Student: The target is a subtilisin inhibitor domain-containing protein from Streptosporangiales: MHVSRAVRWAVAAAALVPLTAVPAAADPRPTGPEGAYLLMVVPVGEPAPERSASLWCGPDGGAHPAATNACDQLRKVSGRIGALAEQPGPCTLEYRPVRVTADGHWRGAPRHFDRVYPNRCAAVRGTGGALFAF

The starting nanobody, numbered sequentially along its chain, is: QLQLVESGGGLVQAGGSLRLSCTASGFNYRGGWFRQGPGKEREFVASIDSYDGTEYYADSVKGRFTISRDNAKNTLYLQMNSLKSEDTAVYYCAAMIPDRLSLPQITFYWGKGTRVTVSS

Structure prediction before any mutation:
């Protein structure tokens, strides 16, 4: 009885190797945000953006009306805007094309997105419904 | 080398006011304020849209804090009125500055922080 416990305890002591992972995995220090983006919506054929926004993620904020929602979506795709799931739902068929751009960083990796959509509704829904909804 | 320099922090009694400043060369696009209170995560405080001047605030400071920018001085301000003990934190200026030419690349900066202590 006691001897078999000591043997299992010795095997469990070998299982204490996971304790060494805790100290190494606990680096506490993001010195900047998890992500940051400059966002623009530019009507095609016009020289300047119609709208722009700044987005900070981790902590979530910026000059963006839906920062937390946009950041939640971006976290699911590691900041890759082209990988955002489209928001389902109808858009108008109006052809007023817009170019949307995002430039920034996610966890130190540069991120760039540049795409033309047939109208603003398509751009907003095509990027998840929040990121370009400003 | 670009640096963000915060100033204006200090000790103030509850109900008092402070004005924080953040100065940087080339600070002409996106700026904001964040803070970190004791034992808390860093949180957003305020930002201002450099295109149309729209101001954004965390709910906890809305109506008490005002963000503004002086483009001639490249300075971002945070006016903090009706201060509460819950506002005690290190306040950080943050800036998002577009790279100039070619591939638009965003550089972002944090300041070193300025401490605000609100005594009750």
């Amino acid at each position: 009885m006691h001897v078999s416990r000591a043997v299992r305890w010795a095997v469990a002591a070998a299982a204490l190797v996971p304790l060494t992972a805790v100290p190494a995995a606990a680096d506490p220090r993001p010195t900047g945000p998890e992500g940051a983006y400059l966002l623009m919506v530019v009507p095609v054929g016009e020289p300047a953006p119609e709208r722009s926004a700044s987005l900070w993620c981790g902590p979530d904020g910026g000059a963006h009306p839906a920062a937390t929602n946009a950041c939640d979506q971006l976290r699911k795709v590691s900041g890759r805007i082209g990988a955002l799931a489209e928001q389902p739902g109808p858009c108008t068929l109006e052809y007023r094309p817009v170019r949307v751009t995002a430039d920034g960083h996610w966890r130190g990796a540069p991120r760039h997105f540049d795409r033309v959509y047939p109208n603003r509704c398509a751009a907003v829904r095509g990027t998840g419904g929040a990121l370009f909804a400003f | 080398q670009l640096q963000l320099v915060e100033s204006g922090g200090g000790l103030v009694q509850a109900g008092g006011s402070l004005r924080l400043s953040c100065t940087a060369s080339g600070f002409n696009y996106r700026g904001g304020w964040f803070r970190q209170g004791p034992g808390k995560e860093r949180e957003f405080v305020a930002s201002i849209d450099s295109y149309d001047g729209t101001e954004y605030y965390a709910d906890s400071v809305k109506g008490r804090f005002t963000i503004s920018r002086d483009n001639a001085k490249n300075t971002l301000y945070l006016q903090m009125n009706s201060l509460k003990s819950e506002d005690t934190a290190v306040y950080y200026c943050a800036a998002m500055i577009p790279d100039r030419l070619s591939l638009p690349q965003i550089t972002f900066y944090w300041g070193k922080g300025t401490r605000v202590t609100v005594s009750s």

Tutor: All the structures and outcomes here are computed, and none has been checked by experiment.

Student: What does the first round, R30→H + D52→Q in the binder, do?

Tutor: Predicted affinity stays about level, so the starting design remains the parent sequence, the best so far. R30 lies against target L38 and S54, whereas histidine contacts target S52 through S54; both hydrogen-bond to S52. Binder Q52 only grazes target R51.

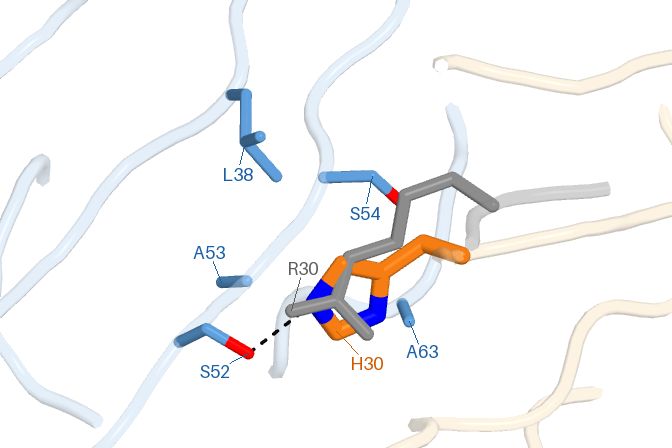
R30→H near target L38, S52 and S54, with the old side chain gray, the new one orange and target residues blue. Dashes in these pictures mark polar contacts in a single prediction; the text counts only contacts that most of the models share.

Student: And Y56→F + F108→T?

Tutor: Computed binding goes up, and both changes enter the parent sequence. Without the hydroxyl, F56 still rests on target A63, H64 and P65. The smaller T108 keeps target W56 but gives up G32, P33 and A36. Neither change can be credited alone.

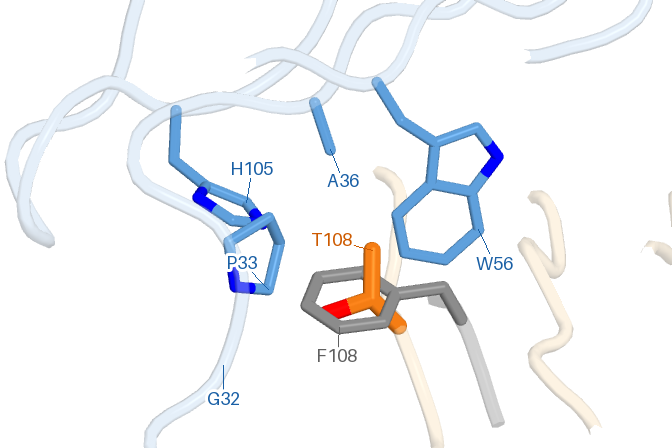
F108→T beside target G32, P33, A36 and W56.

Student: What about M96→F?

Tutor: Predicted affinity decreases sharply. Methionine fits among target A36, Y37, L38, S54 and W56, while the variant has no reliable modelled placement. A rigid ring probably cannot follow the contours that a flexible chain can.

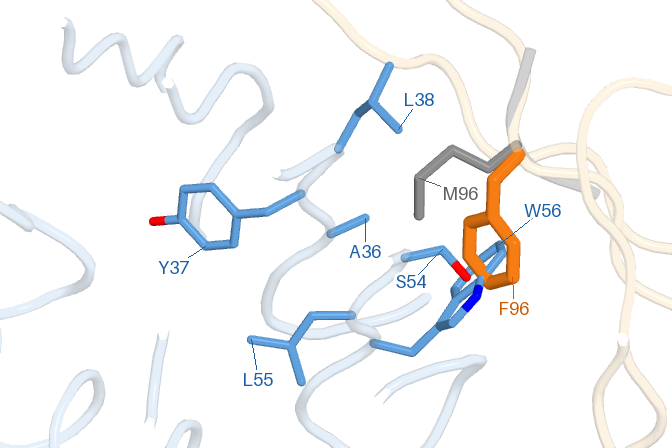
M96→F overlaid on the parent pose, among target A36, L38 and W56.

Student: How does A94→Y + P104→R fare?

Tutor: Computed binding goes far down, leaving the complex uncertain. In the parent sequence, A94 touches target W56, and P104 meets target D103 and H112. Both replacements are much larger, so either could crowd the interface.

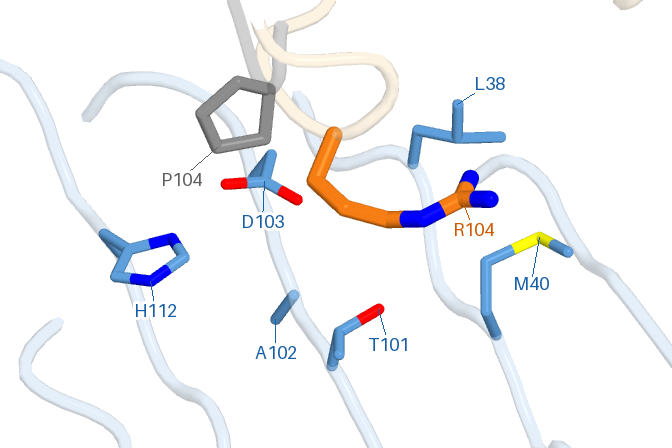
P104→R overlaid on the parent pose, near target D103 and H112.

Student: What happens with F56→W + I106→F?

Tutor: Predicted affinity decreases. Binder W56 keeps the same partners, while F106 retains target A36, Y37, L38 and G104 but loses D103. Binder M96 also loses target Y37, and binder P104 loses target H112, suggesting that the added bulk displaces neighbours.

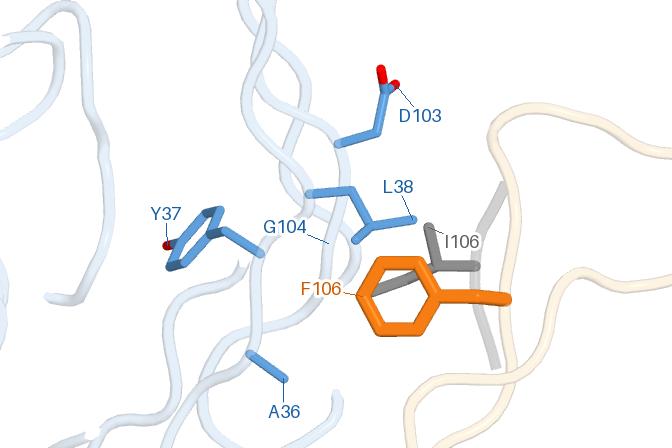
I106→F against target A36, Y37, L38, D103 and G104.

Student: And the round with S47→F + A95→H?

Tutor: There is a large decrease in predicted affinity, with no dependable pose. S47 normally touches target G62 and hydrogen-bonds to the backbone of A63, while A95 brushes target W56. There may be too little room for a ring at either position.

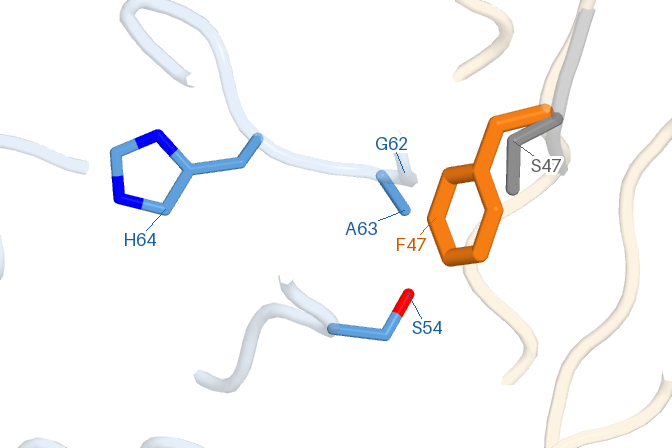
S47→F overlaid on the parent pose, beside target G62 and A63.

Student: What does Y51→S + A94→D do?

Tutor: Computed binding goes down steeply, and the binder's placement becomes unclear. Y51 has only a glancing contact with target E50, but A94 sits against target W56. Burying a charge beside that ring is a plausible cost, though it isn't tested alone.

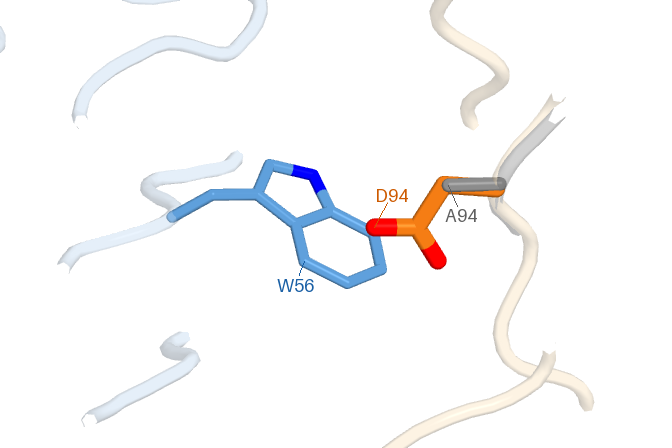
A94→D overlaid on the parent pose, next to target W56.

Student: How about R30→L + D49→Y?

Tutor: Predicted affinity decreases greatly. Leucine only skims target L38 and S54, where arginine sits closely, and Y49 leans on target A53 and A63. The binder shifts, and its W110 loses target G32 and P33, so the disturbance reaches beyond the changed positions.

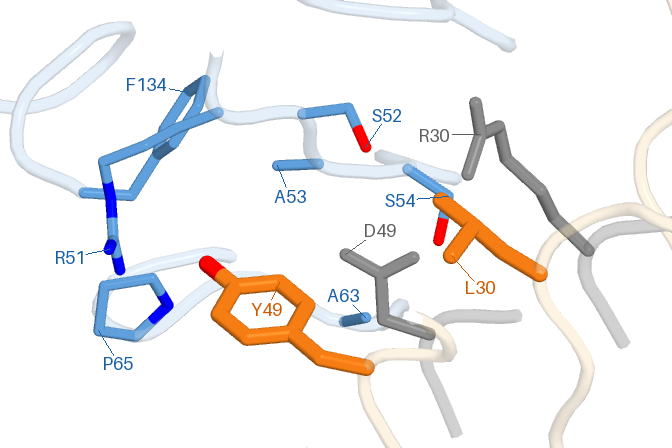
R30→L + D49→Y near target S52, A53, S54 and A63.

Student: And D49→N alone?

Tutor: Predicted affinity increases, and N49 joins the parent sequence. Aspartate hardly reaches target S52 and A63, whereas asparagine hydrogen-bonds to the backbone of S52. Its amide can donate a hydrogen bond, unlike a carboxylate, which may explain the gain even as binder S47 loses its bond to target A63.

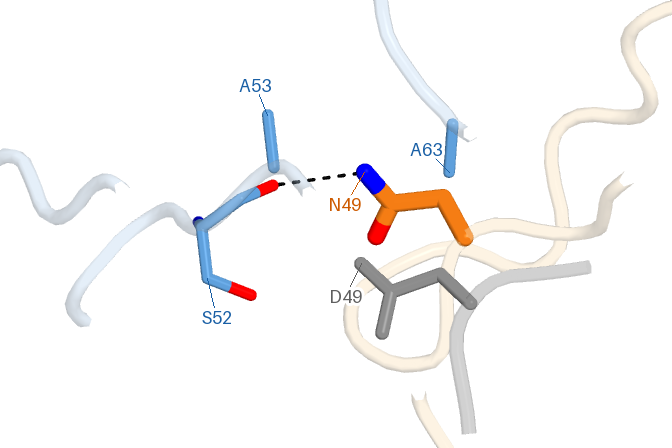
D49→N beside target S52, A53 and A63.

Student: What comes of F56→V?

Tutor: Computed binding goes down a long way. Valine reaches target A63 but loses H64 and P65, the binder moves, and its W110 leaves target W56. A short hydrophobic side chain apparently cannot cover this loop as the ring does.

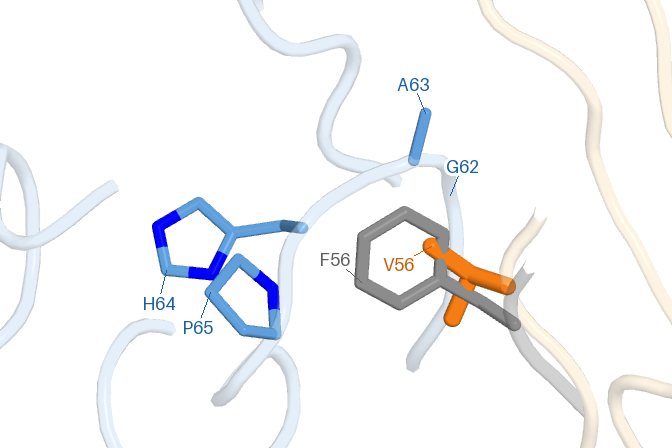
F56→V at target A63, H64 and P65.

Student: What about F56→Y + I106→T?

Tutor: Predicted affinity decreases steeply, and no trustworthy pose emerges. One change restores a hydroxyl by the target's A63 to P65 loop. The other puts one where I106 contacts target A36, Y37, L38, D103 and G104. Either could be costly to bury without a partner.

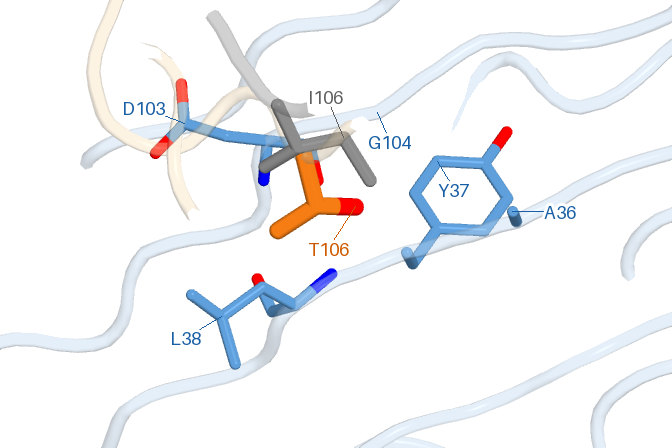
I106→T overlaid on the parent pose, near target A36, Y37 and L38.

Student: And Y51→N + F56→N?

Tutor: Computed binding goes down heavily. Position 51 trades contact with target E50 and R51 for a hydrogen bond to S52. Position 56 trades target A63, H64 and P65 for a bond to the G62 backbone. These and other new hydrogen bonds seem unable to repay the lost packing.

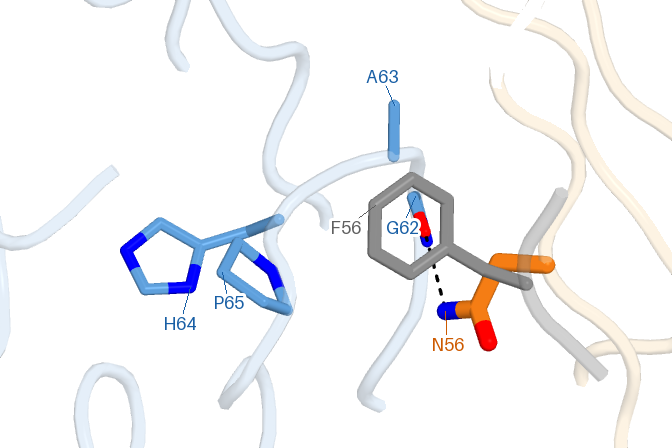
F56→N beside target G62 through P65.

Student: How does Y51→F + M96→F turn out?

Tutor: The decrease in predicted affinity is large, and the pose is unresolved. Y51 normally lies along target E50 and R51, and M96 against target A36, Y37, S54 and W56. Since M96→F does similar harm alone, it is the likelier cause.

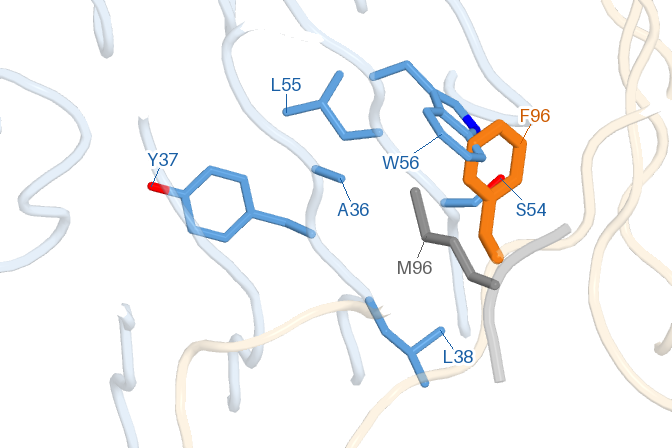
M96→F overlaid on the parent pose, near target Y37, S54 and W56.

Student: What does N49→E give?

Tutor: Computed binding goes down. Glutamate hydrogen-bonds to target S52 and touches A63, but asparagine's backbone bond is gone. With aspartate also trailing asparagine, this spot seems to prefer a neutral amide to an acid.

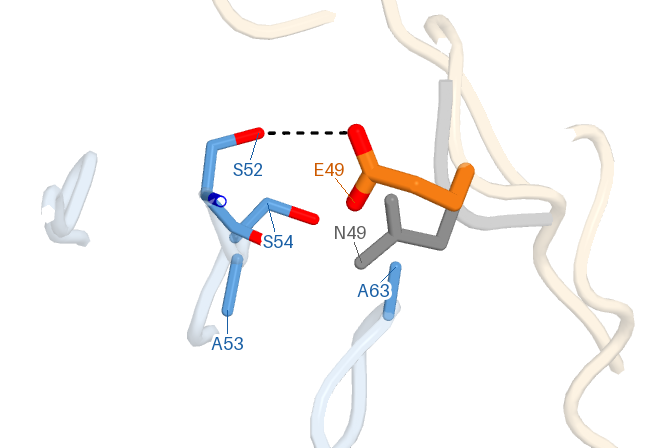
N49→E near target S52 and A63.

Student: And D52→G + F56→Y?

Tutor: Predicted affinity decreases sharply. Binder position 52 has no lasting contact either way, and Y56 keeps target A63, H64 and P65. Yet the binder shifts, and its A94 and W110 both lose target W56. The local contacts don't explain this; glycine's flexibility or the hydroxyl could be responsible.

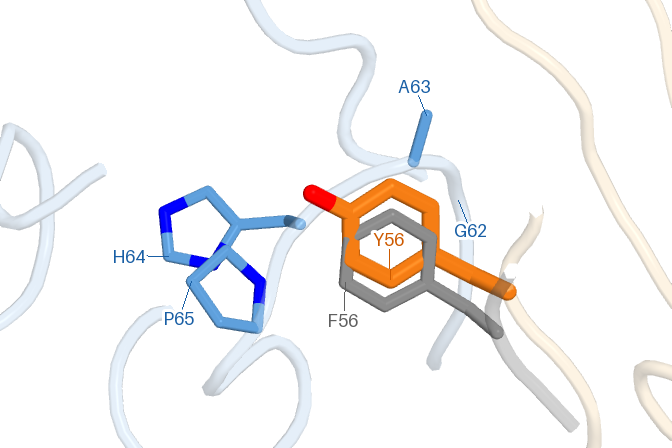
F56→Y against target A63, H64 and P65.

Student: How does the round with F56→I + P98→M go?

Tutor: Computed binding goes far down, and where the binder sits is uncertain. In the parent sequence, F56 covers target A63, H64 and P65, and P98 rests on target L38. Losing the ring may hurt as it does with valine, though replacing the rigid proline could also contribute.

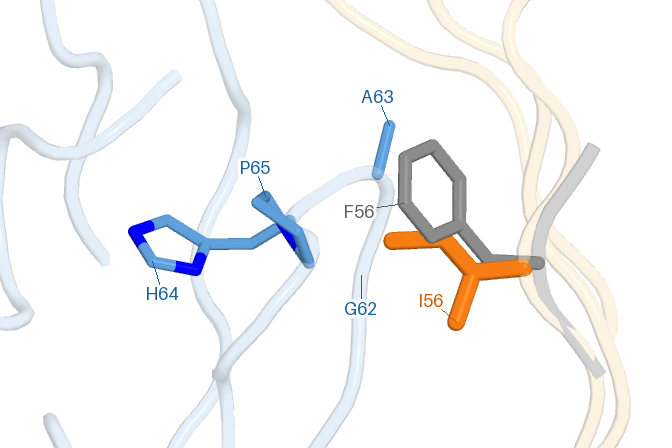
F56→I overlaid on the parent pose, beside target A63, H64 and P65.

Student: What happens with S47→N + I106→V?

Tutor: Computed binding goes up, and both changes are kept. Like serine, N47 rests on target G62 and A63. Valine holds target L38, D103 and G104 while releasing A36 and Y37. The contacts don't reveal which change helps, or why.

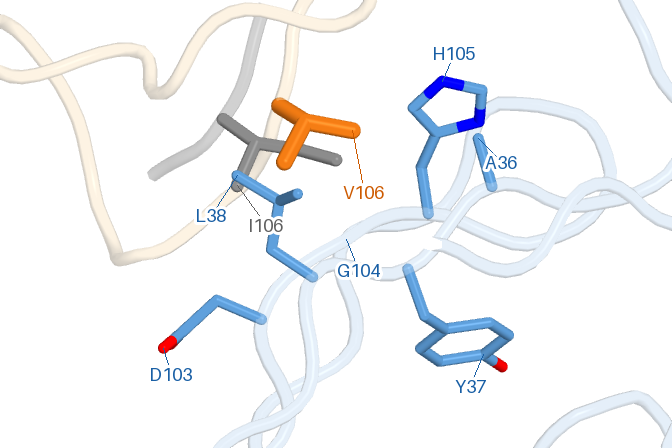
I106→V beside target L38, D103 and G104.

Student: Which design is best overall?

Tutor: The one carrying S47→N + D49→N + Y56→F + I106→V + F108→T, whose predicted affinity is far above the start and whose interface is modelled with confidence: QLQLVESGGGLVQAGGSLRLSCTASGFNYRGGWFRQGPGKEREFVANINSYDGTEFYADSVKGRFTISRDNAKNTLYLQMNSLKSEDTAVYYCAAMIPDRLSLPQVTTYWGKGTRVTVSS

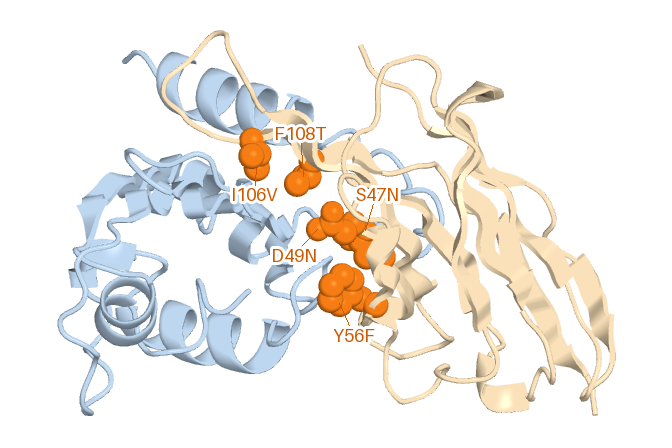
The whole final complex, with the target pale blue, the binder pale orange and side chains that differ from the start as orange spheres.

Student: So what does this target want from a binder?

Tutor: The predictions favor surrounding target W56 with binder F34, A94, M96, T108 and W110, keeping 96 flexible and probably 94 small. Along the target loop from G61 to P65, they favor binder F44, N47 and a plain phenyl ring at 56. Binder 49 does best as an amide bonding to the backbone of target S52. Near target L38 and D103, they favor binder P98, P104 and a modest aliphatic side chain at 106.

The clearest things to avoid in the binder are phenylalanine at 96, valine at 56 and an acid at 49. Bulk or charge at 94, rings at 47 or 95, and aromatic or polar residues at 106 also look unfavorable, though that evidence comes only from paired changes.